# Side-chain replacements in a galectin minibinder

The target was a vertebrate galectin.

Target sequence: MANNRRRDLGSLRRSNCRAGRSNRPGDLSPSENHDNKEHSASILAVPFSGNIKNGLRVGMKITIMGIVDKNPDSFTVSLTCGDWTTADVAFNMAALFGPRAILRNTMLSGSWGKEESTLPYFPFTLDQPFRLEIACEHQRFKVSVDGHLIFDFCHRVQSVSLINTLKIKGSVTITKIC

Starting binder sequence: MTIEEMMRRKLREFAANSPFDPDAARELKAEAERYARDRGLPPGSRAHMERLIRYLQWMLEYPDSDLLRPN

Predicted complex (target, then binder):
Amino acid sequence: MANNRRRDLGSLRRSNCRAGRSNRPGDLSPSENHDNKEHSASILAVPFSGNIKNGLRVGMKITIMGIVDKNPDSFTVSLTCGDWTTADVAFNMAALFGPRAILRNTMLSGSWGKEESTLPYFPFTLDQPFRLEIACEHQRFKVSVDGHLIFDFCHRVQSVSLINTLKIKGSVTITKIC
Amino acid sequence: MTIEEMMRRKLREFAANSPFDPDAARELKAEAERYARDRGLPPGSRAHMERLIRYLQWMLEYPDSDLLRPN
């Protein structure tokens, strides 16, 4: 509760999700060649994979709005350097509902790095909507849920422009990514 | 069924609709706002309604931000 409240993100600025601002919204473009383009729910089906146009840049914020499943076990959000199976994972967060933990790591050249798990509280609740924000700063990702800072993750992939793919899997339904 | 449980069910029905429907979102938000004004609403249910109101407002402000590219 109070220990993890960082007010620097508590006043969400809607401009961070607007199209055409700085290095954002145009980074995730819809495909024209999908048969069901008017059904945005099918575009956001989990497991999800989407391309970040021109890679991630400092100052960008990825916002994921979703709903935790009624009987969740886990979900994972990954920022990767390519879409293929063995691509480096610059940032992986695994939310585990049993132990109520969020495990963060990298996968570089096929090897997991040092796992980080420190958490002020577990911010996800079964069957509840959430807003997850991943802000790319100069030295770290800052990750907030529902406007409250939950953890930082120092960059291990220093050239953030190499990070060009967002993947989401597990016990969530996604309603919006911007 | 509590009001919180009923509104969660309505949110899931809304989310299951393939095309995002801004009018349905506005109606659900207005319903949550009416409950949030009820002086008899339990504090936990009020907090849930306030979260839902913010969630739907956010979705309404950026209705065409869903993006998918071939990989």
């Amino acid at each position: 509760m109070a220990n993890n409240r960082r007010r620097d993100l508590g006043s969400l600025r809607r401009s961070n999700c607007r199209a055409g601002r700085s290095n954002r919204p145009g980074d995730l473009s819809p495909s024209e060649n999908h048969d069901n383009k008017e059904h945005s729910a099918s575009i956001l089906a989990v497991p999800f994979s989407g391309n970040i146009k021109n890679g991630l840049r400092v100052g960008m914020k990825i916002t994921i709005m979703g709903i935790v499943d009624k009987n969740p076990d886990s979900f994972t959000v990954s920022l990767t350097c390519g879409d293929w199976t063995t691509a480096d994972v610059a940032f992986n967060m695994a939310a585990l509902f049993g132990p109520r933990a969020i495990l963060r790591n990298t996968m570089l050249s096929g090897s997991w790095g040092k796992e980080e798990s420190t958490l002020p509280y577990f911010p996800f609740t079964l069957d509840q909507p959430f807003r997850l924000e991943i802000a790319c700063e100069h030295q770290r990702f800052k990750v907030s849920v529902d406007g409250h800072l939950i953890f930082d993750f120092c960059h291990r992939v220093q050239s953030v422009s190499l990070i060009n793919t967002l993947k989401i899997k597990g016990s969530v339904t996604i309603t919006k990514i911007c | 069924m509590t009001i919180e449980e009923m509104m969660r069910r309505k949110l899931r029905e809304f989310a299951a609709n393939s095309p995002f429907d801004p009018d349905a979102a506005r109606e659900l938000k207005a319903e949550a706002e009416r409950y949030a004004r009820d002086r008899g609403l339990p504090p936990g249910s009020r907090a849930h309604m306030e979260r839902l109101i913010r969630y739907l407002q956010w979705m309404l402000e950026y209705p065409d931000s869903d993006l998918l590219r071939p990989n």

All structures and effects of sequence changes were inferred from computational predictions, and none was measured.

## Helix 3 and the C-terminal segment

The first candidate introduced A15S, Y62R and P63I into the starting binder, the initial reference. Binder Tyr62 had rested against target Cys17 and Arg18, its backbone hydrogen-bonded to Lys176. Binder Ala15 had grazed target Ile67 and Thr175, and binder Pro63 target Lys176. The variant showed a large loss in predicted affinity and was dropped. No reliable complex emerged, and the loss could not be assigned to any one replacement.

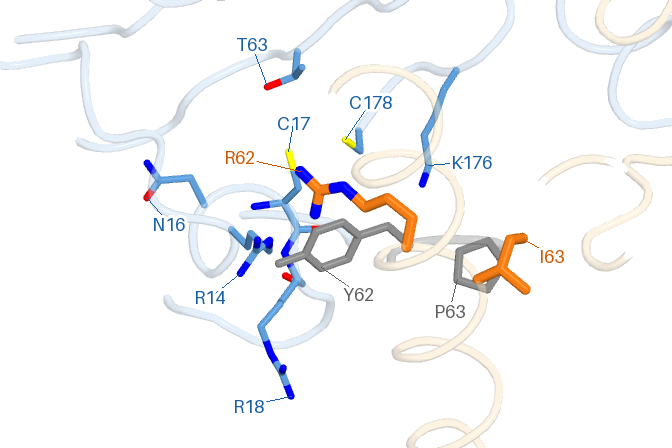
Y62R and P63I overlaid on the earlier pose near target Cys17, Arg18 and Lys176, with old side chains gray, new ones orange and target residues blue. Each close-up shows one of several predicted models, with close polar atoms joined by dashes; the text counts only contacts that most of the models share.

Y55F removed the hydroxyl from binder Tyr55 in helix 3, which had lain against target Met65, Pro129 and Phe130 and hydrogen-bonded to Thr175 and the Gly66 backbone. This variant was predicted to engage the target far more strongly and became the reference. In a shifted pose, the phenyl ring contacted all of those residues without hydrogen bonds, suggesting that this largely nonpolar patch suited a purely hydrophobic ring. Binder Tyr62 also gained contacts with target Met65 and Arg131, and binder Leu68 with target Gly50.

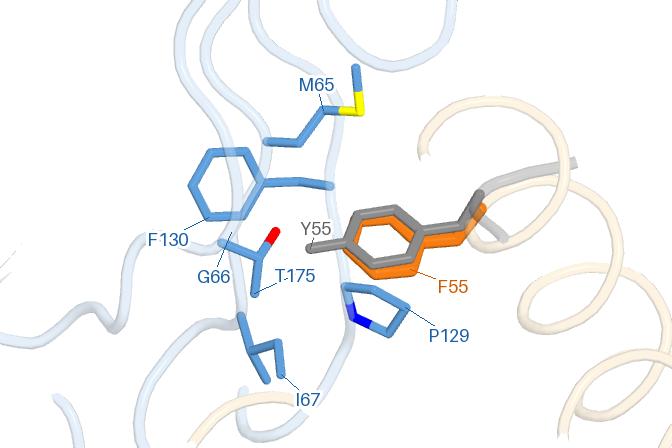
Y55F among target Met65, Gly66, Pro129, Phe130 and Thr175.

P19R, Y62D and N71Q altered binder loop positions. Pro19 had touched target His39, and Asn71 target Ser49 and Gly50. Binder Tyr62 had contacted target Thr63, Met65 and Cys178 and hydrogen-bonded to Arg131 and Glu133. With these replacements installed, the binder was modelled as roughly equivalent, and the reference stood. The pose moved, leaving binder Arg19 without a steady partner, while Gln71 reached target Asn51 and Asp83. Binder Asp62 kept its backbone bond to target Lys176 and formed a salt bridge with Arg131, which may have offset the missing ring.

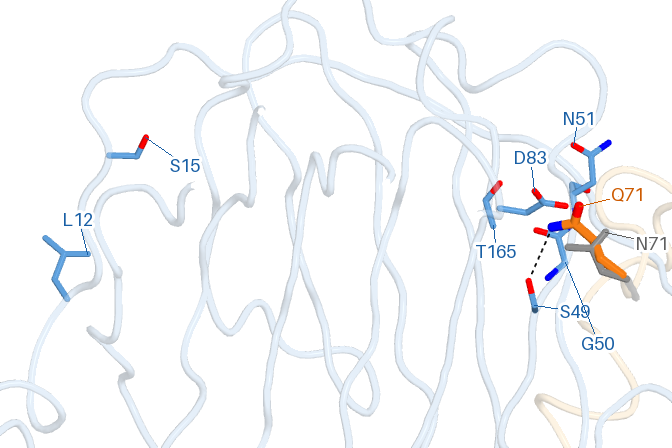
N71Q near target Ser49, Gly50, Asn51 and Asp83.

L68I changed a leucine in the binder's short strand that had contacted target Gly50, Ile52, Leu166 and Ile177. Computed binding went up, and this candidate became the reference. The isoleucine kept those partners and added target Phe48 and Ile62. Its β-branched shape, which generally suits strands, probably fitted this hydrophobic surface more fully.

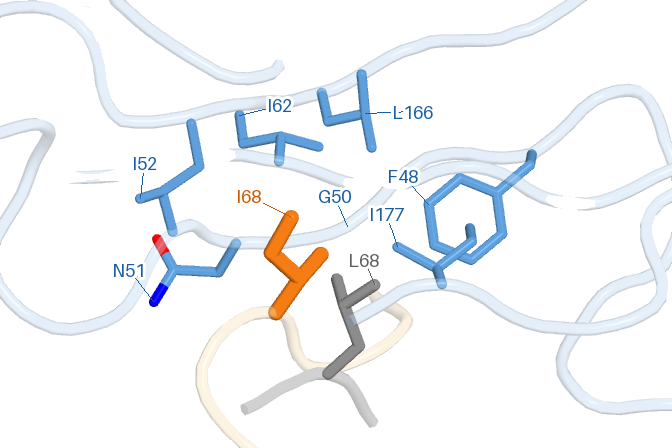
L68I among target Phe48, Ile52, Ile62, Leu166 and Ile177.

## The loop after helix 1 and the side of helix 3

F20N replaced a binder loop phenylalanine that had leaned on target Lys176. With it in place, the target was engaged about as well in the prediction, and the reference was retained. The asparagine lay against target Ala19 and Ser42, while binder Pro19 gained contact with target Thr175. The aromatic ring therefore appeared dispensable.

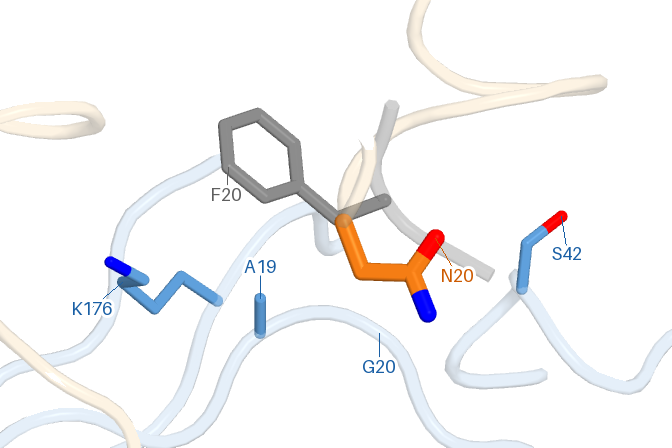
F20N near target Ala19, Ser42 and Lys176.

The next candidate combined F20N with H48Y and R54Q in helix 3. Binder Phe20 had contacted target Lys176, binder His48 had only brushed target Gln128, and binder Arg54 had lacked a steady partner. Introducing the set raised predicted binding, and all three replacements entered the reference. Asn20 hydrogen-bonded to target Ser40, Tyr48 skimmed target Asp127 and Pro129, and Gln54 remained unengaged. Binder Arg8 also gained a hydrogen bond to the target Asp127 backbone. Since F20N alone had been neutral, the gain presumably required one or both helix replacements, although their sparse contacts did not explain it.

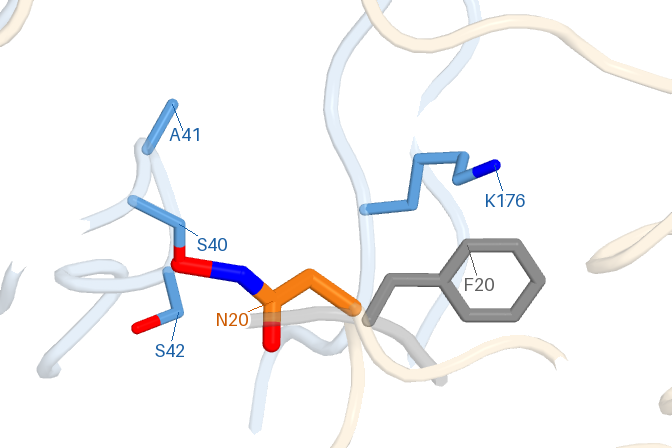
F20N near target Ser40, Ala41, Ser42 and Lys176.

## The C-terminus and the helical contacts

N71Q was then examined alone. The binder's terminal asparagine had paired backbones with target Ser49, made a further hydrogen bond to it and touched Gly50. The variant gave near parity in predicted affinity and was not adopted. Despite a shift in pose, the glutamine preserved those interactions and reached target Asn51, so either amide seemed adequate.

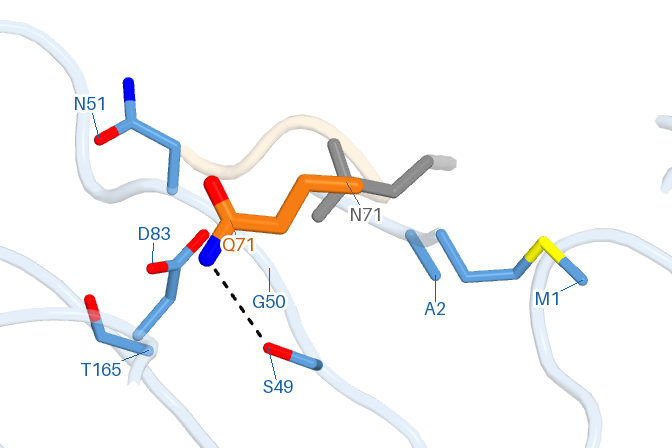
N71Q beside target Ser49, Gly50 and Asn51.

R12A, R51V and N71H came together. Binder Arg12 had formed a salt bridge with target Asp127, touched Ile67 and hydrogen-bonded to the Val68 backbone. Binder Arg51 had contacted target Pro129 and formed a salt bridge with Asp146, while binder Asn71 had paired with target Ser49. This variant was predicted to engage the target far less strongly and was discarded. It could not be placed with confidence. Losing both salt bridges was a plausible cause, but the replacements were not separated.

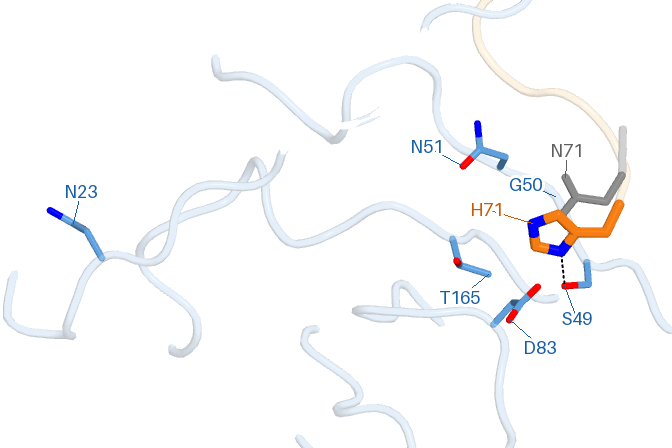
N71H near target Ser49, Gly50, Asn51 and Asp83.

Another candidate carried A15I, R69E and N71Q. Binder Ala15 had lightly touched target Ile67, Thr173 and Thr175, and binder Arg69 and Asn71 had paired backbones with target Asn51 and Ser49, respectively. With these installed, the binder was modelled as inferior and was set aside. Ile15 settled against target Ile67 and Thr175, Glu69 added a salt bridge with target Lys53, and the backbone pairing survived. However, binder Arg12 now lay near the like-charged target Lys70, and binder Pro19 lost target Thr175, which may have outweighed the new contacts. The neutrality of N71Q alone pointed toward A15I, R69E or the combination.

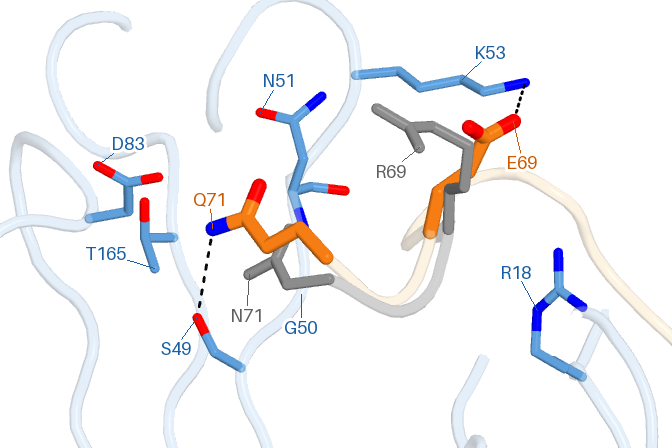
N71Q and R69E along target Ser49, Gly50, Asn51 and Lys53.

N17Y placed a ring at a helix 1 position that had made no lasting target contact. Computed binding was essentially flat, leaving the reference unchanged. The pose shifted and the tyrosine met target Arg6, a contact outside the main site that apparently added little.

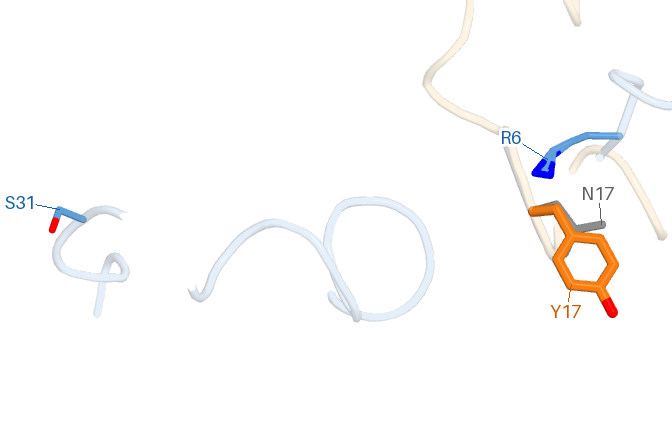
N17Y with target Arg6 and Ser31.

## Helix 3, the strand and their connecting loop

S65A removed the hydroxyl from a binder loop serine that had sat against target Cys178. With it in place, predicted engagement was far worse, and the serine was kept. In an altered pose, the alanine made only glancing contact with target Cys17 and Cys178. The hydroxyl may have supported the loop's shape, but the contacts did not account for so large a loss.

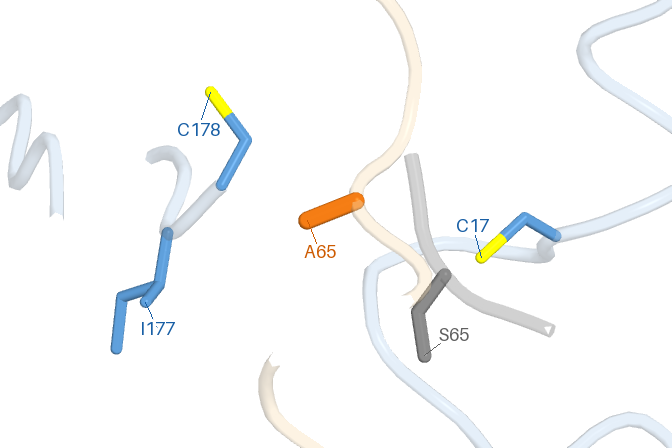
S65A near target Cys17, Ile177 and Cys178, with the old binder overlaid on the new pose.

F55Q substituted an amide for the binder ring that had contacted target Met65, Pro129, Phe130 and Thr175. Introducing it lowered expected binding, and the reference stood. The glutamine retained target Pro129 and hydrogen-bonded to the Phe130 backbone but gave up the other contacts. Binder Trp58, Tyr62 and Ile68 also lost some packing. As with tyrosine, hydrogen bonding here seemed less useful than a wholly nonpolar surface.

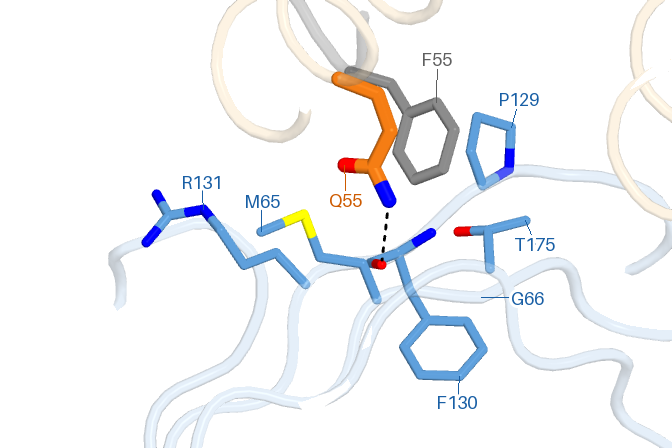
F55Q among target Met65, Pro129, Phe130 and Thr175.

R69W altered the binder strand where the arginine's only steady contact had been backbone pairing with target Asn51. The variant suffered a large loss in predicted affinity and was rejected. No dependable binding mode was found. The earlier contacts offered no explanation, though a bulky, rigid indole might have hindered strand pairing.

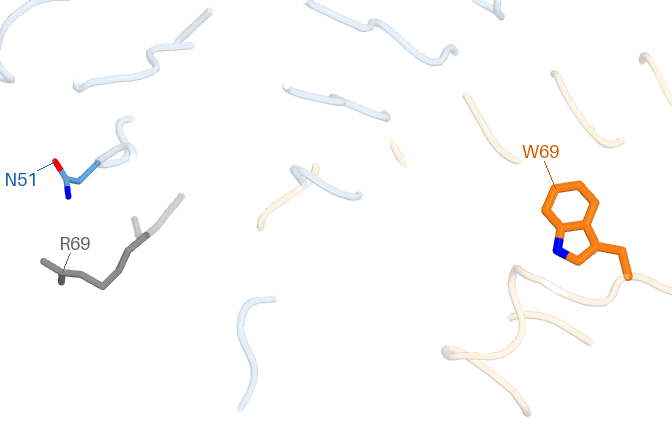
R69W overlaid on the earlier pose beside target Asn51.

R51E reversed the charge of binder Arg51, which had rested on target Pro129 and formed a salt bridge with Asp146. This variant was predicted to engage the target much more weakly and was not carried forward. Its placement was uncertain, but a carboxylate facing target Asp146 would likely have turned attraction into repulsion.

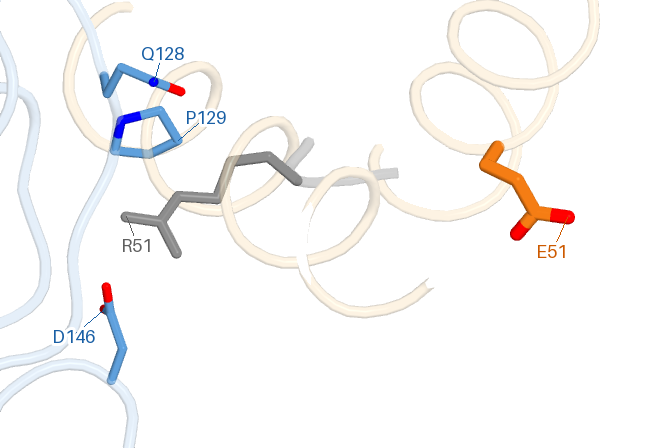
R51E overlaid on the earlier pose near target Gln128, Pro129 and Asp146.

D66W replaced the binder loop aspartate that had formed a salt bridge with target Lys53. With it installed, the binder was modelled as far inferior, and the aspartate stayed. No trustworthy complex was obtained. The lost charge pair, the added bulk just before the strand, or both could have been responsible.

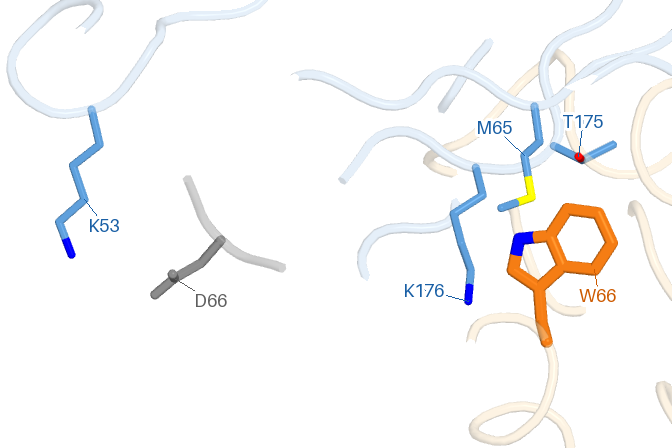
D66W overlaid on the earlier pose, with target Lys53, Met65, Thr175 and Lys176.

## The whole interface

The best design carried F20N, H48Y, R54Q, Y55F and L68I. It was predicted to bind far better than the starting binder, with a confidently modelled interface.

Final binder sequence: MTIEEMMRRKLREFAANSPNDPDAARELKAEAERYARDRGLPPGSRAYMERLIQFLQWMLEYPDSDLIRPN

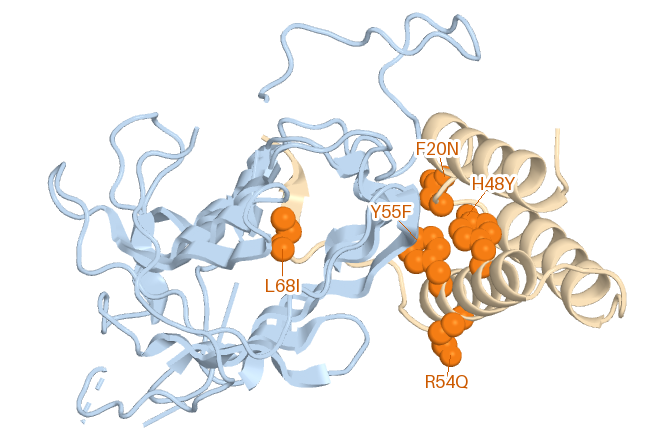
The final complex, with the target pale blue, the binder pale orange and side chains that differ from the start as orange spheres.

The predictions favored hydrophobic side chains on the target's strands. At binder position 55, facing target Met65, Pro129 and Phe130, phenylalanine outranked tyrosine and glutamine, with binder Trp58 and Met59 packed alongside. At position 68, facing target Phe48, Ile52 and Ile62, isoleucine outranked leucine. Binder residues 67, 69 and 71 paired backbones with target Lys53, Asn51 and Ser49.

Around these contacts, the favored design had complementary charges: binder Arg8 and Arg12 against target Asp127, binder Arg51 against target Asp146, and binder Asp66 against target Lys53. Binder positions 17, 20 and 71 tolerated the single replacements tried. The predictions argued against polar groups at position 55, a negative charge at 51, alanine in place of Ser65, and tryptophan at 66 or 69.